The target was the bacterial small ribosomal subunit protein bS20.

Target sequence: MANIKSAKKRAKQSEVRRQRNVSARSMLRTAIKKVVKAIEAKDKASAEAAYKIAEPIMDRYGSRGLIHKNKANRHKSRLTNHIKALA

Starting nanobody: QVQLQESGGGLVQPGGSLRLSCAASGDISSVYYYGWYRQAPGHQRELVAVKFRDGSEMYTESVKGRFTISRDNARKMVYLQMNSLKPEDTAVYYCNAHKIIRSRGYTRTYDYWGQGTQVTVSS

In silico complex, binder last:
């Protein structure tokens, strides 16, 4: 009977998956935060550079459903509009 | 201008380790970030790790906890320490540097790329 061993394996795999999802959401927030901070500093070149890093992260997580695709596209538009408005 | 040359790739068994090196030459004083990207056959080039001028780091989710980006300013080197390698890590790895040059009235940005180094993880 392997029920106890199988349950321990599944609990371990579930925790690994949970930590990966936490890490992925944290990376997205960090990437967006760097863009927002550069916008707040009125530093267009740094904002563009940080956005270059953040954009593929937003696209991937929108495709994976960690964030709704329509929300991801609206957020990208909002960020790019703010960046374009900088001098 | 900046030139980048990667080295340290090779064939390794699953669970193994490699350290990639990226030698930078030229004027690196205005580099805003260094990055490592990778491209597997049939896939788009994807970000692996980035190190910003302020010391902050970001990693793609599949490598976080296993890979470490670092910089040696004295040697003009950027490294990617890759531990617990998996077959899914097989790719050509590229070093990248992004410069922001600010002059009176103008700002210019430049991206520099190395030629790539192959990493193959197979049993």

All structures and binding effects described here were computed, not measured, and may be mistaken.

## Round 1: position 100

The first edit changed the binder's isoleucine 100 to leucine (numbering runs sequentially along each chain). Ile100, in CDR3, had rested against the target's Ala45. The variant was predicted to bind worse, so the starting nanobody remained the working design. No reliable placement on the target emerged, leaving only a suggestion that isoleucine's branching near the backbone fitted better.

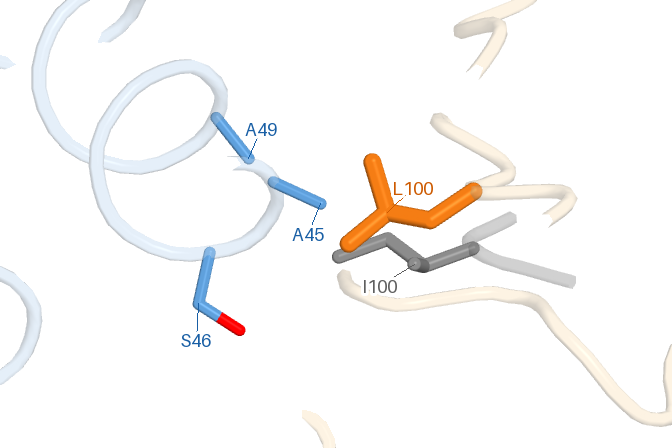
Isoleucine 100 (gray) to leucine (orange), with the target's Ala45, Ser46 and Ala49 in blue. In every panel, a dashed line is a polar contact in that particular model; only those that persist from model to model count as bonds in the text.

## Round 2: position 32

In CDR1, tyrosine 32 to leucine removed a ring that lay against the target's Ser46 and Ala49. The modelled interaction got much weaker, and the edit was dropped. The complex could not be modelled with confidence. A flat ring may cover these small helix residues better than leucine can.

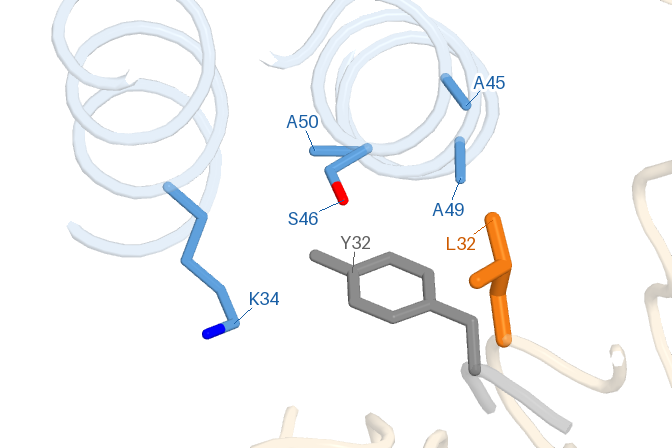
Tyrosine 32 to leucine, near target Ser46 and Ala49.

## Round 3: position 33

Tyrosine 33 to threonine shrank the neighboring side chain, which had touched target Ala49 and Ile53. This was a better predicted binder and became the working design.

Thr33 kept only Ala49, and the binder shifted. Its Tyr32 reached target Ala45, its Phe52 reached Ala50, and its Gln44 hydrogen-bonded to Arg60. Losses included the salt bridge from binder Asp54 to target Lys34. The smaller residue probably let the surrounding loops settle more comfortably.

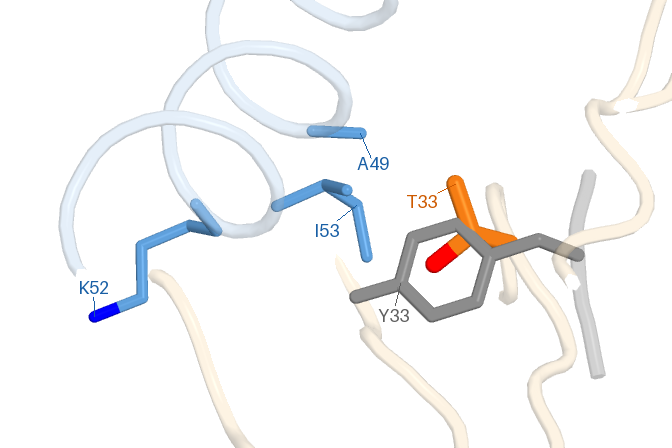
Tyrosine 33 to threonine, beside target Ala49, Lys52 and Ile53.

## Round 4: positions 52 and 56

Two CDR2 edits came together: phenylalanine 52 to tryptophan and serine 56 to threonine. Phe52 had touched target Lys34 and Ala50, while Ser56 hydrogen-bonded to Lys34. By the model, the variant was more likely to bind, and both edits were kept.

The binder moved again. Both new side chains lay against Lys34, with Thr56 preserving the hydrogen bond. Binder Asp54 regained its salt bridge and Met58 reached target Met27 and Ile57, though the recent gains at Tyr32 and Gln44 disappeared. Enclosing the lysine's hydrocarbon stem while pairing its charge plausibly helped, but neither edit could be credited alone.

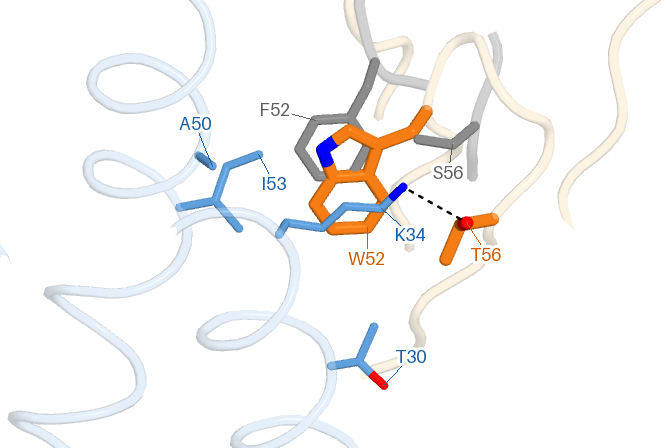
Phenylalanine 52 to tryptophan and serine 56 to threonine, around target Lys34.

## Round 5: position 58

Methionine 58 to isoleucine altered a CDR2 residue touching target Met27, Thr30, Ala31 and Ile57. The modelled interaction got stronger, and the edit joined the working design. Ile58 touched only Met27 and Thr30, while binder Glu61 gained contact with target Arg20. A shorter, stiffer hydrophobic side chain may have lost less freedom on binding.

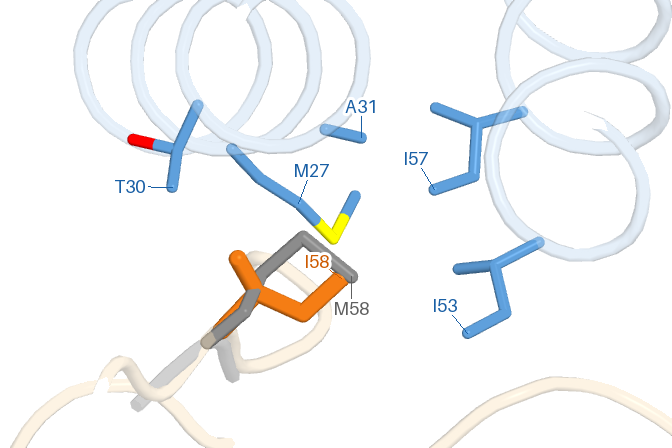
Methionine 58 to isoleucine, with target Met27, Thr30, Ala31 and Ile57.

## Round 6: positions 32, 59 and 102

This round combined tyrosine 32 to arginine, tyrosine 59 to phenylalanine and arginine 102 to lysine. Tyr32 had covered target Ser46 and Ala49, and Tyr59 in CDR2 grazed Met27. Arg102 in CDR3 formed a salt bridge with target Asp43 and a hydrogen bond with Ser46.

The result, a far poorer predicted binder, was discarded. Arg32 hydrogen-bonded to Ser46 without the ring's packing, Phe59 still grazed Met27, and Lys102 kept only the salt bridge. Binder Thr60 also lost its hydrogen bond to target Arg60. The missing ring at 32 was a plausible cause, though not isolated here.

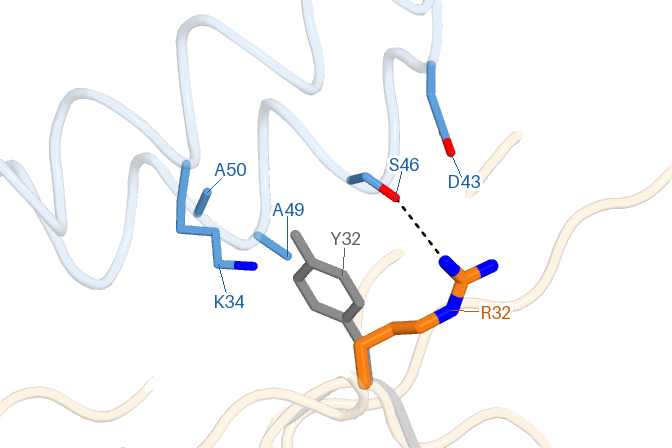
Tyrosine 32 to arginine, near target Asp43, Ser46 and Ala49.

## Round 7: positions 32 and 58

Tyrosine 32 to glutamine was paired with isoleucine 58 to tyrosine. The former residue had met target Ser46 and Ala49, the latter Met27 and Thr30. The model made this variant much less likely to bind, and neither edit stayed. It had no dependable bound structure. Lost packing at 32, crowding at 58, or both could have been responsible.

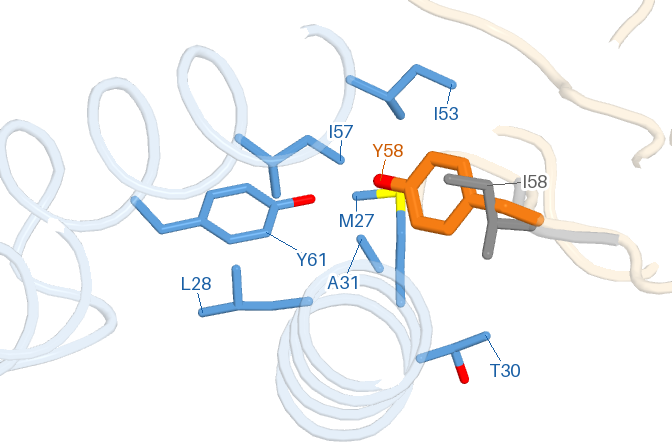
Isoleucine 58 to tyrosine, overlaid on the working design's pose near target Met27 and Thr30.

## Round 8: positions 32 and 33

Next came tyrosine 32 to lysine and threonine 33 to tyrosine. Tyr32 lay on target Ser46 and Ala49, and Thr33 by now touched Ile53. The pair was predicted to bind far worse and was set aside. Its placement was uncertain, but removing one ring and restoring the other's bulk may both have hurt.

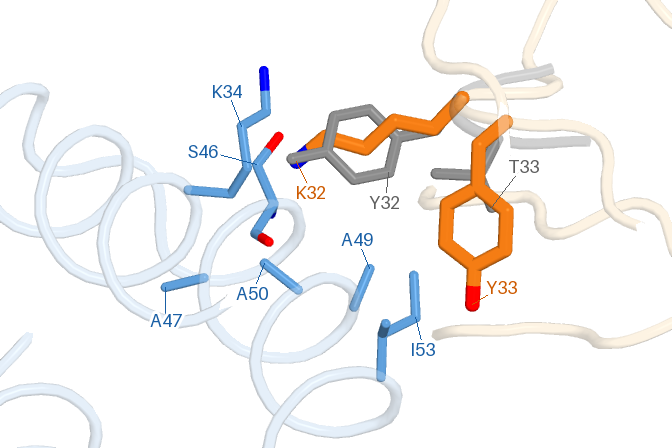
Tyrosine 32 to lysine and threonine 33 to tyrosine, overlaid on the working design's pose by target Ser46, Ala49 and Ile53.

## Round 9: position 98

Histidine 98 to tyrosine enlarged a CDR3 ring touching target Ala49. Predicted binding stayed about the same, so the working design kept histidine. Tyr98 made the same contact, suggesting that either ring could cover the alanine.

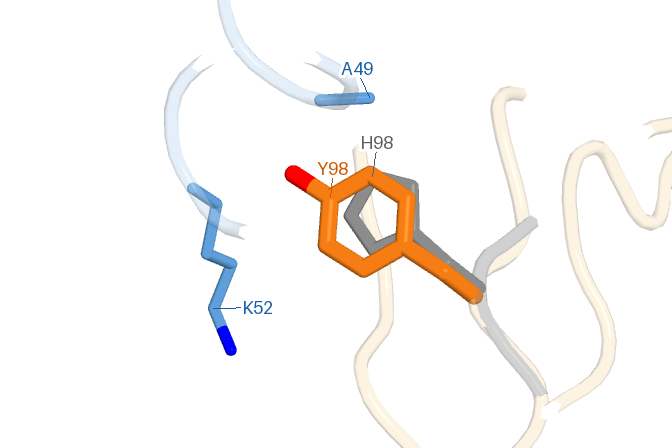
Histidine 98 to tyrosine, beside target Ala49 and Lys52.

## Round 10: position 52

Tryptophan 52 to threonine cut back a side chain spanning target Lys34 and Ile53. The modelled interaction became far weaker, and tryptophan stayed. The model found no convincing arrangement, perhaps because threonine was too small to cover the lysine's stem and the nearby isoleucine.

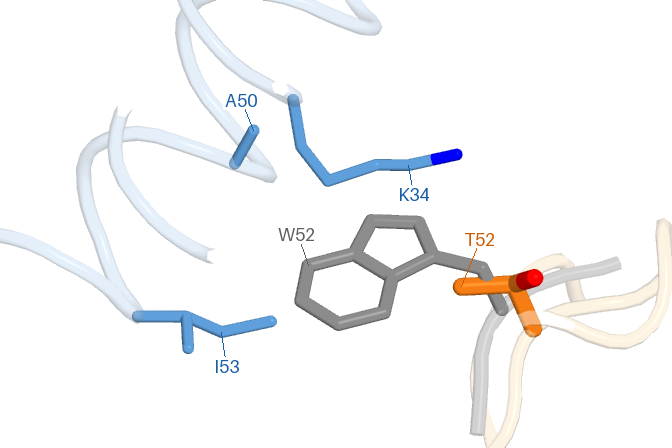
Tryptophan 52 to threonine, overlaid on the working design's pose with target Lys34, Ala50 and Ile53.

## Round 11: positions 59 and 100

Tyrosine 59 to methionine accompanied isoleucine 100 to tyrosine. Tyr59 had brushed target Met27, and Ile100 had touched Ala45. Predicted binding was much worse, and both edits were dropped.

Met59 remained peripheral, while Tyr100 reached target Ala45 and Ser46. Despite some gains elsewhere, binder Tyr32 lost Ser46, and binder Thr60 and Glu61 lost their polar links to target Arg60. The larger residue at 100 may have competed with Tyr32 for space.

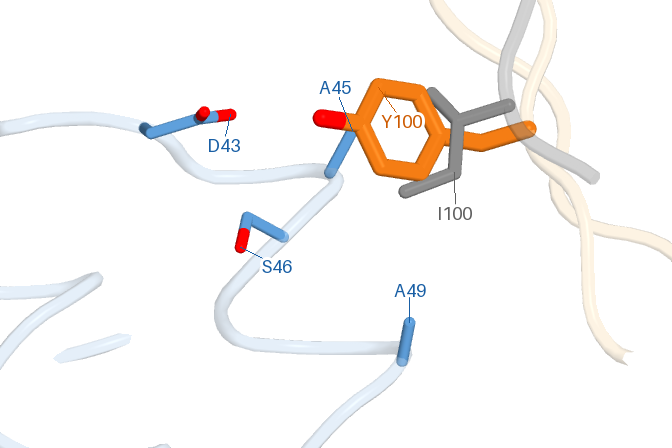
Isoleucine 100 to tyrosine, near target Ala45 and Ser46.

## Round 12: position 111

Aspartate 111 to arginine reversed a CDR3 charge that had formed a salt bridge with target Lys52. By the model, binding became far less likely, so aspartate was retained. No trustworthy pose emerged. The edit probably replaced attraction with repulsion between positive side chains.

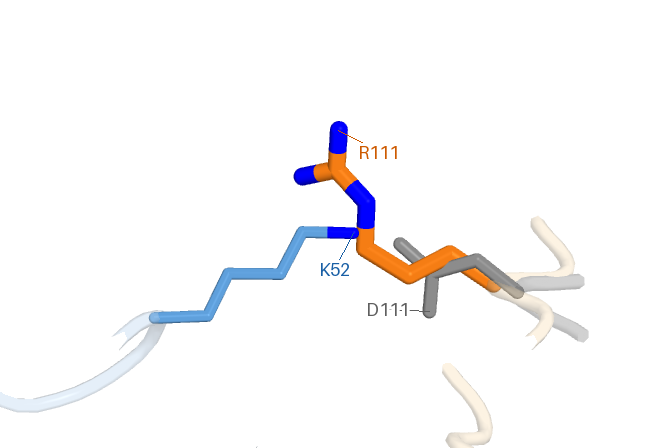
Aspartate 111 to arginine, overlaid on the working design's pose near target Lys52.

## Round 13: positions 59, 98 and 99

The edits were tyrosine 59 to phenylalanine, histidine 98 to tyrosine and lysine 99 to glutamine. Tyr59 had skimmed target Met27, His98 touched Ala49, and Lys99 in CDR3 had no consistent partner. The combination was predicted to bind better and became the working design.

Contacts at the edited positions were unchanged. Binder Tyr32 gained a hydrogen bond to the backbone of target Ser46, while binder Val50 lost Ile53. These changes did not clearly explain the gain, and Tyr98 alone had been neutral. Removing a positive charge near a basic target may have contributed.

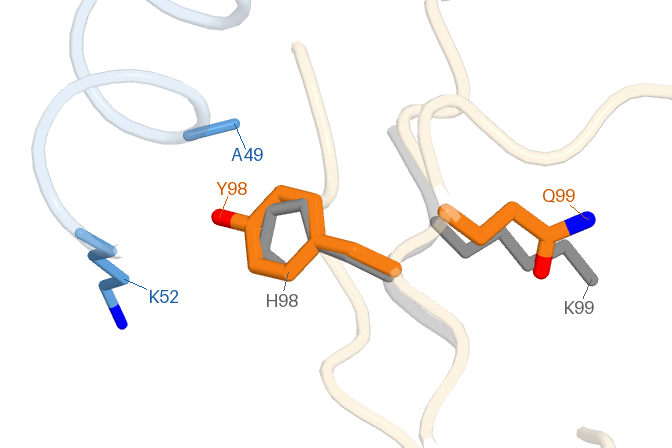
Histidine 98 to tyrosine and lysine 99 to glutamine, with target Ala49 and Lys52.

## Round 14: position 98

Tyrosine 98 to phenylalanine removed the hydroxyl from the ring resting on target Ala49. The modelled interaction was essentially unchanged, and tyrosine stayed. Phe98 still touched Ala49, so the hydroxyl apparently added little.

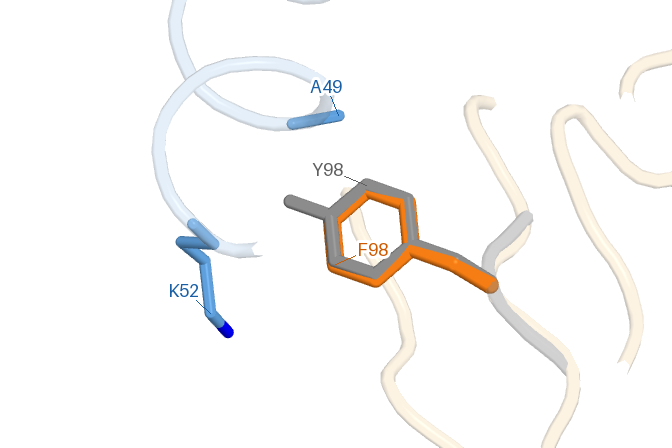
Tyrosine 98 to phenylalanine, beside target Ala49 and Lys52.

## Round 15: positions 56, 59 and 100

This round joined threonine 56 to serine, phenylalanine 59 to leucine and isoleucine 100 to phenylalanine. On the target, Thr56 had touched and hydrogen-bonded to Lys34, Phe59 grazed Met27, and Ile100 met Ala45. The variant was a much poorer predicted binder and was not kept.

Ser56 and Leu59 preserved those contacts. Phe100 spread onto target Ser46, which lost its hydrogen bond from binder Arg102, although packing grew elsewhere. As in round 11, a ring at 100 may have disturbed its neighbors, but its effect was not isolated.

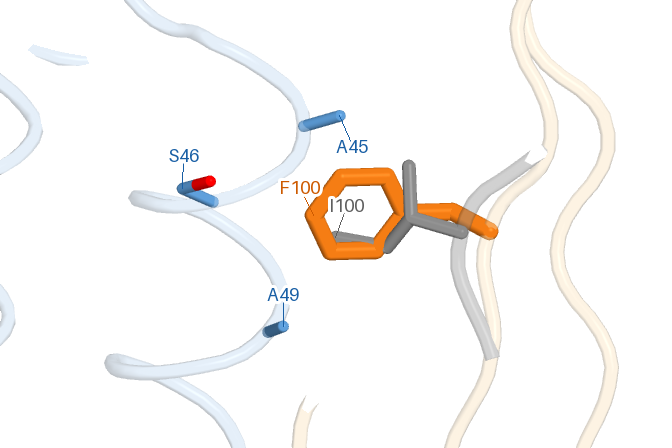
Isoleucine 100 to phenylalanine, near target Ala45, Ser46 and Ala49.

## Round 16: position 32

Tyrosine 32 to arginine was now tried alone. Tyr32 had covered target Ser46 and Ala49 and hydrogen-bonded to the Ser46 backbone. The variant was predicted to bind far worse, and tyrosine remained. The binder adopted a different pose, with Arg32 forming a salt bridge to target Glu40. That pairing apparently could not replace the ring's fit against the helix.

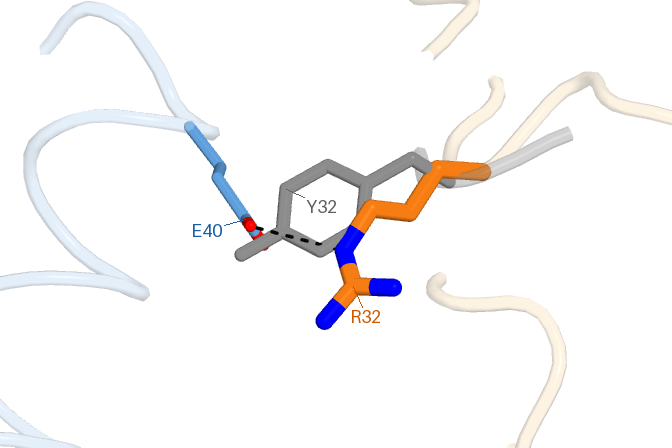
Tyrosine 32 to arginine near target Glu40, with the earlier binder overlaid on the new pose.

## Round 17: position 56

Threonine 56 to isoleucine replaced a residue that both lay against target Lys34 and hydrogen-bonded to it. By the model, the variant was about as likely to bind, and threonine was kept. Ile56 retained only the packing, so the hydrogen bond was perhaps dispensable or offset by extra nonpolar surface.

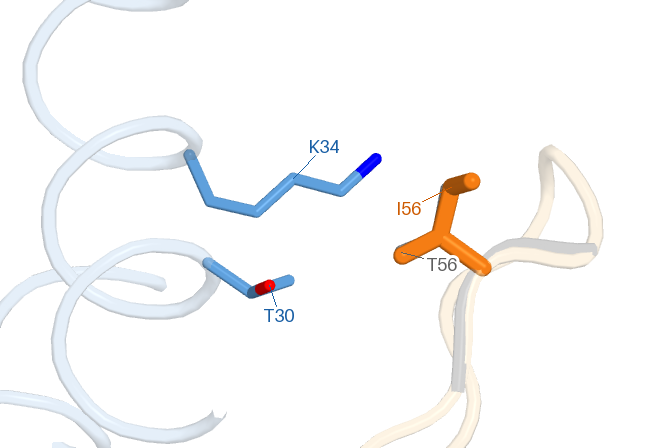
Threonine 56 to isoleucine, beside target Thr30 and Lys34.

## What the predictions favored

The working design from round 13 was the best overall, with a confidently modelled interface and far better predicted binding than the start. It carried Thr33, Trp52, Thr56, Ile58, Phe59, Tyr98 and Gln99.

Final sequence: QVQLQESGGGLVQPGGSLRLSCAASGDISSVYTYGWYRQAPGHQRELVAVKWRDGTEIFTESVKGRFTISRDNARKMVYLQMNSLKPEDTAVYYCNAYQIIRSRGYTRTYDYWGQGTQVTVSS

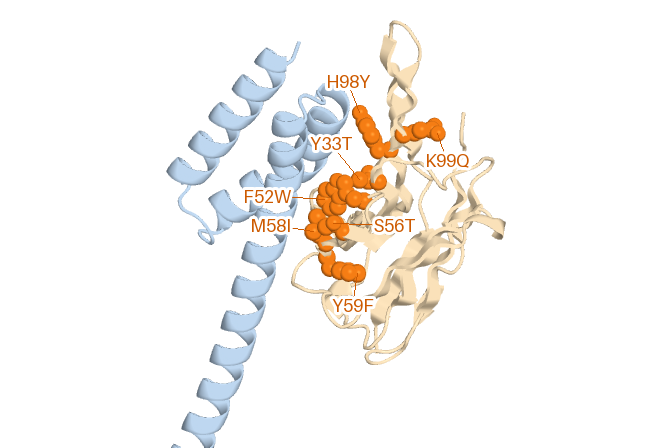
The final complex, with the target pale blue, the binder pale orange and the changed side chains as orange spheres.

The predictions favored close packing on the target's helices: tyrosine at binder position 32 over Ser46 and Ala49, tryptophan at 52 across Lys34 and Ile53, isoleucine at 58 on Met27 and Thr30, and isoleucine at 100 on Ala45. Position 33 did better with small threonine, whereas 56 accepted threonine or isoleucine and 98 accepted several rings.

Salt bridges surrounded this core, linking binder Glu46, Asp54, Glu61, Glu88 and Arg102 to target Arg60, Lys34, Arg64, Arg20 and Asp43, respectively, though none was tested alone. The predictions argued against replacing Tyr32 or Ile100, shrinking Trp52, or putting a positive charge at 111, even though Asp111's salt bridge was not among the final contacts.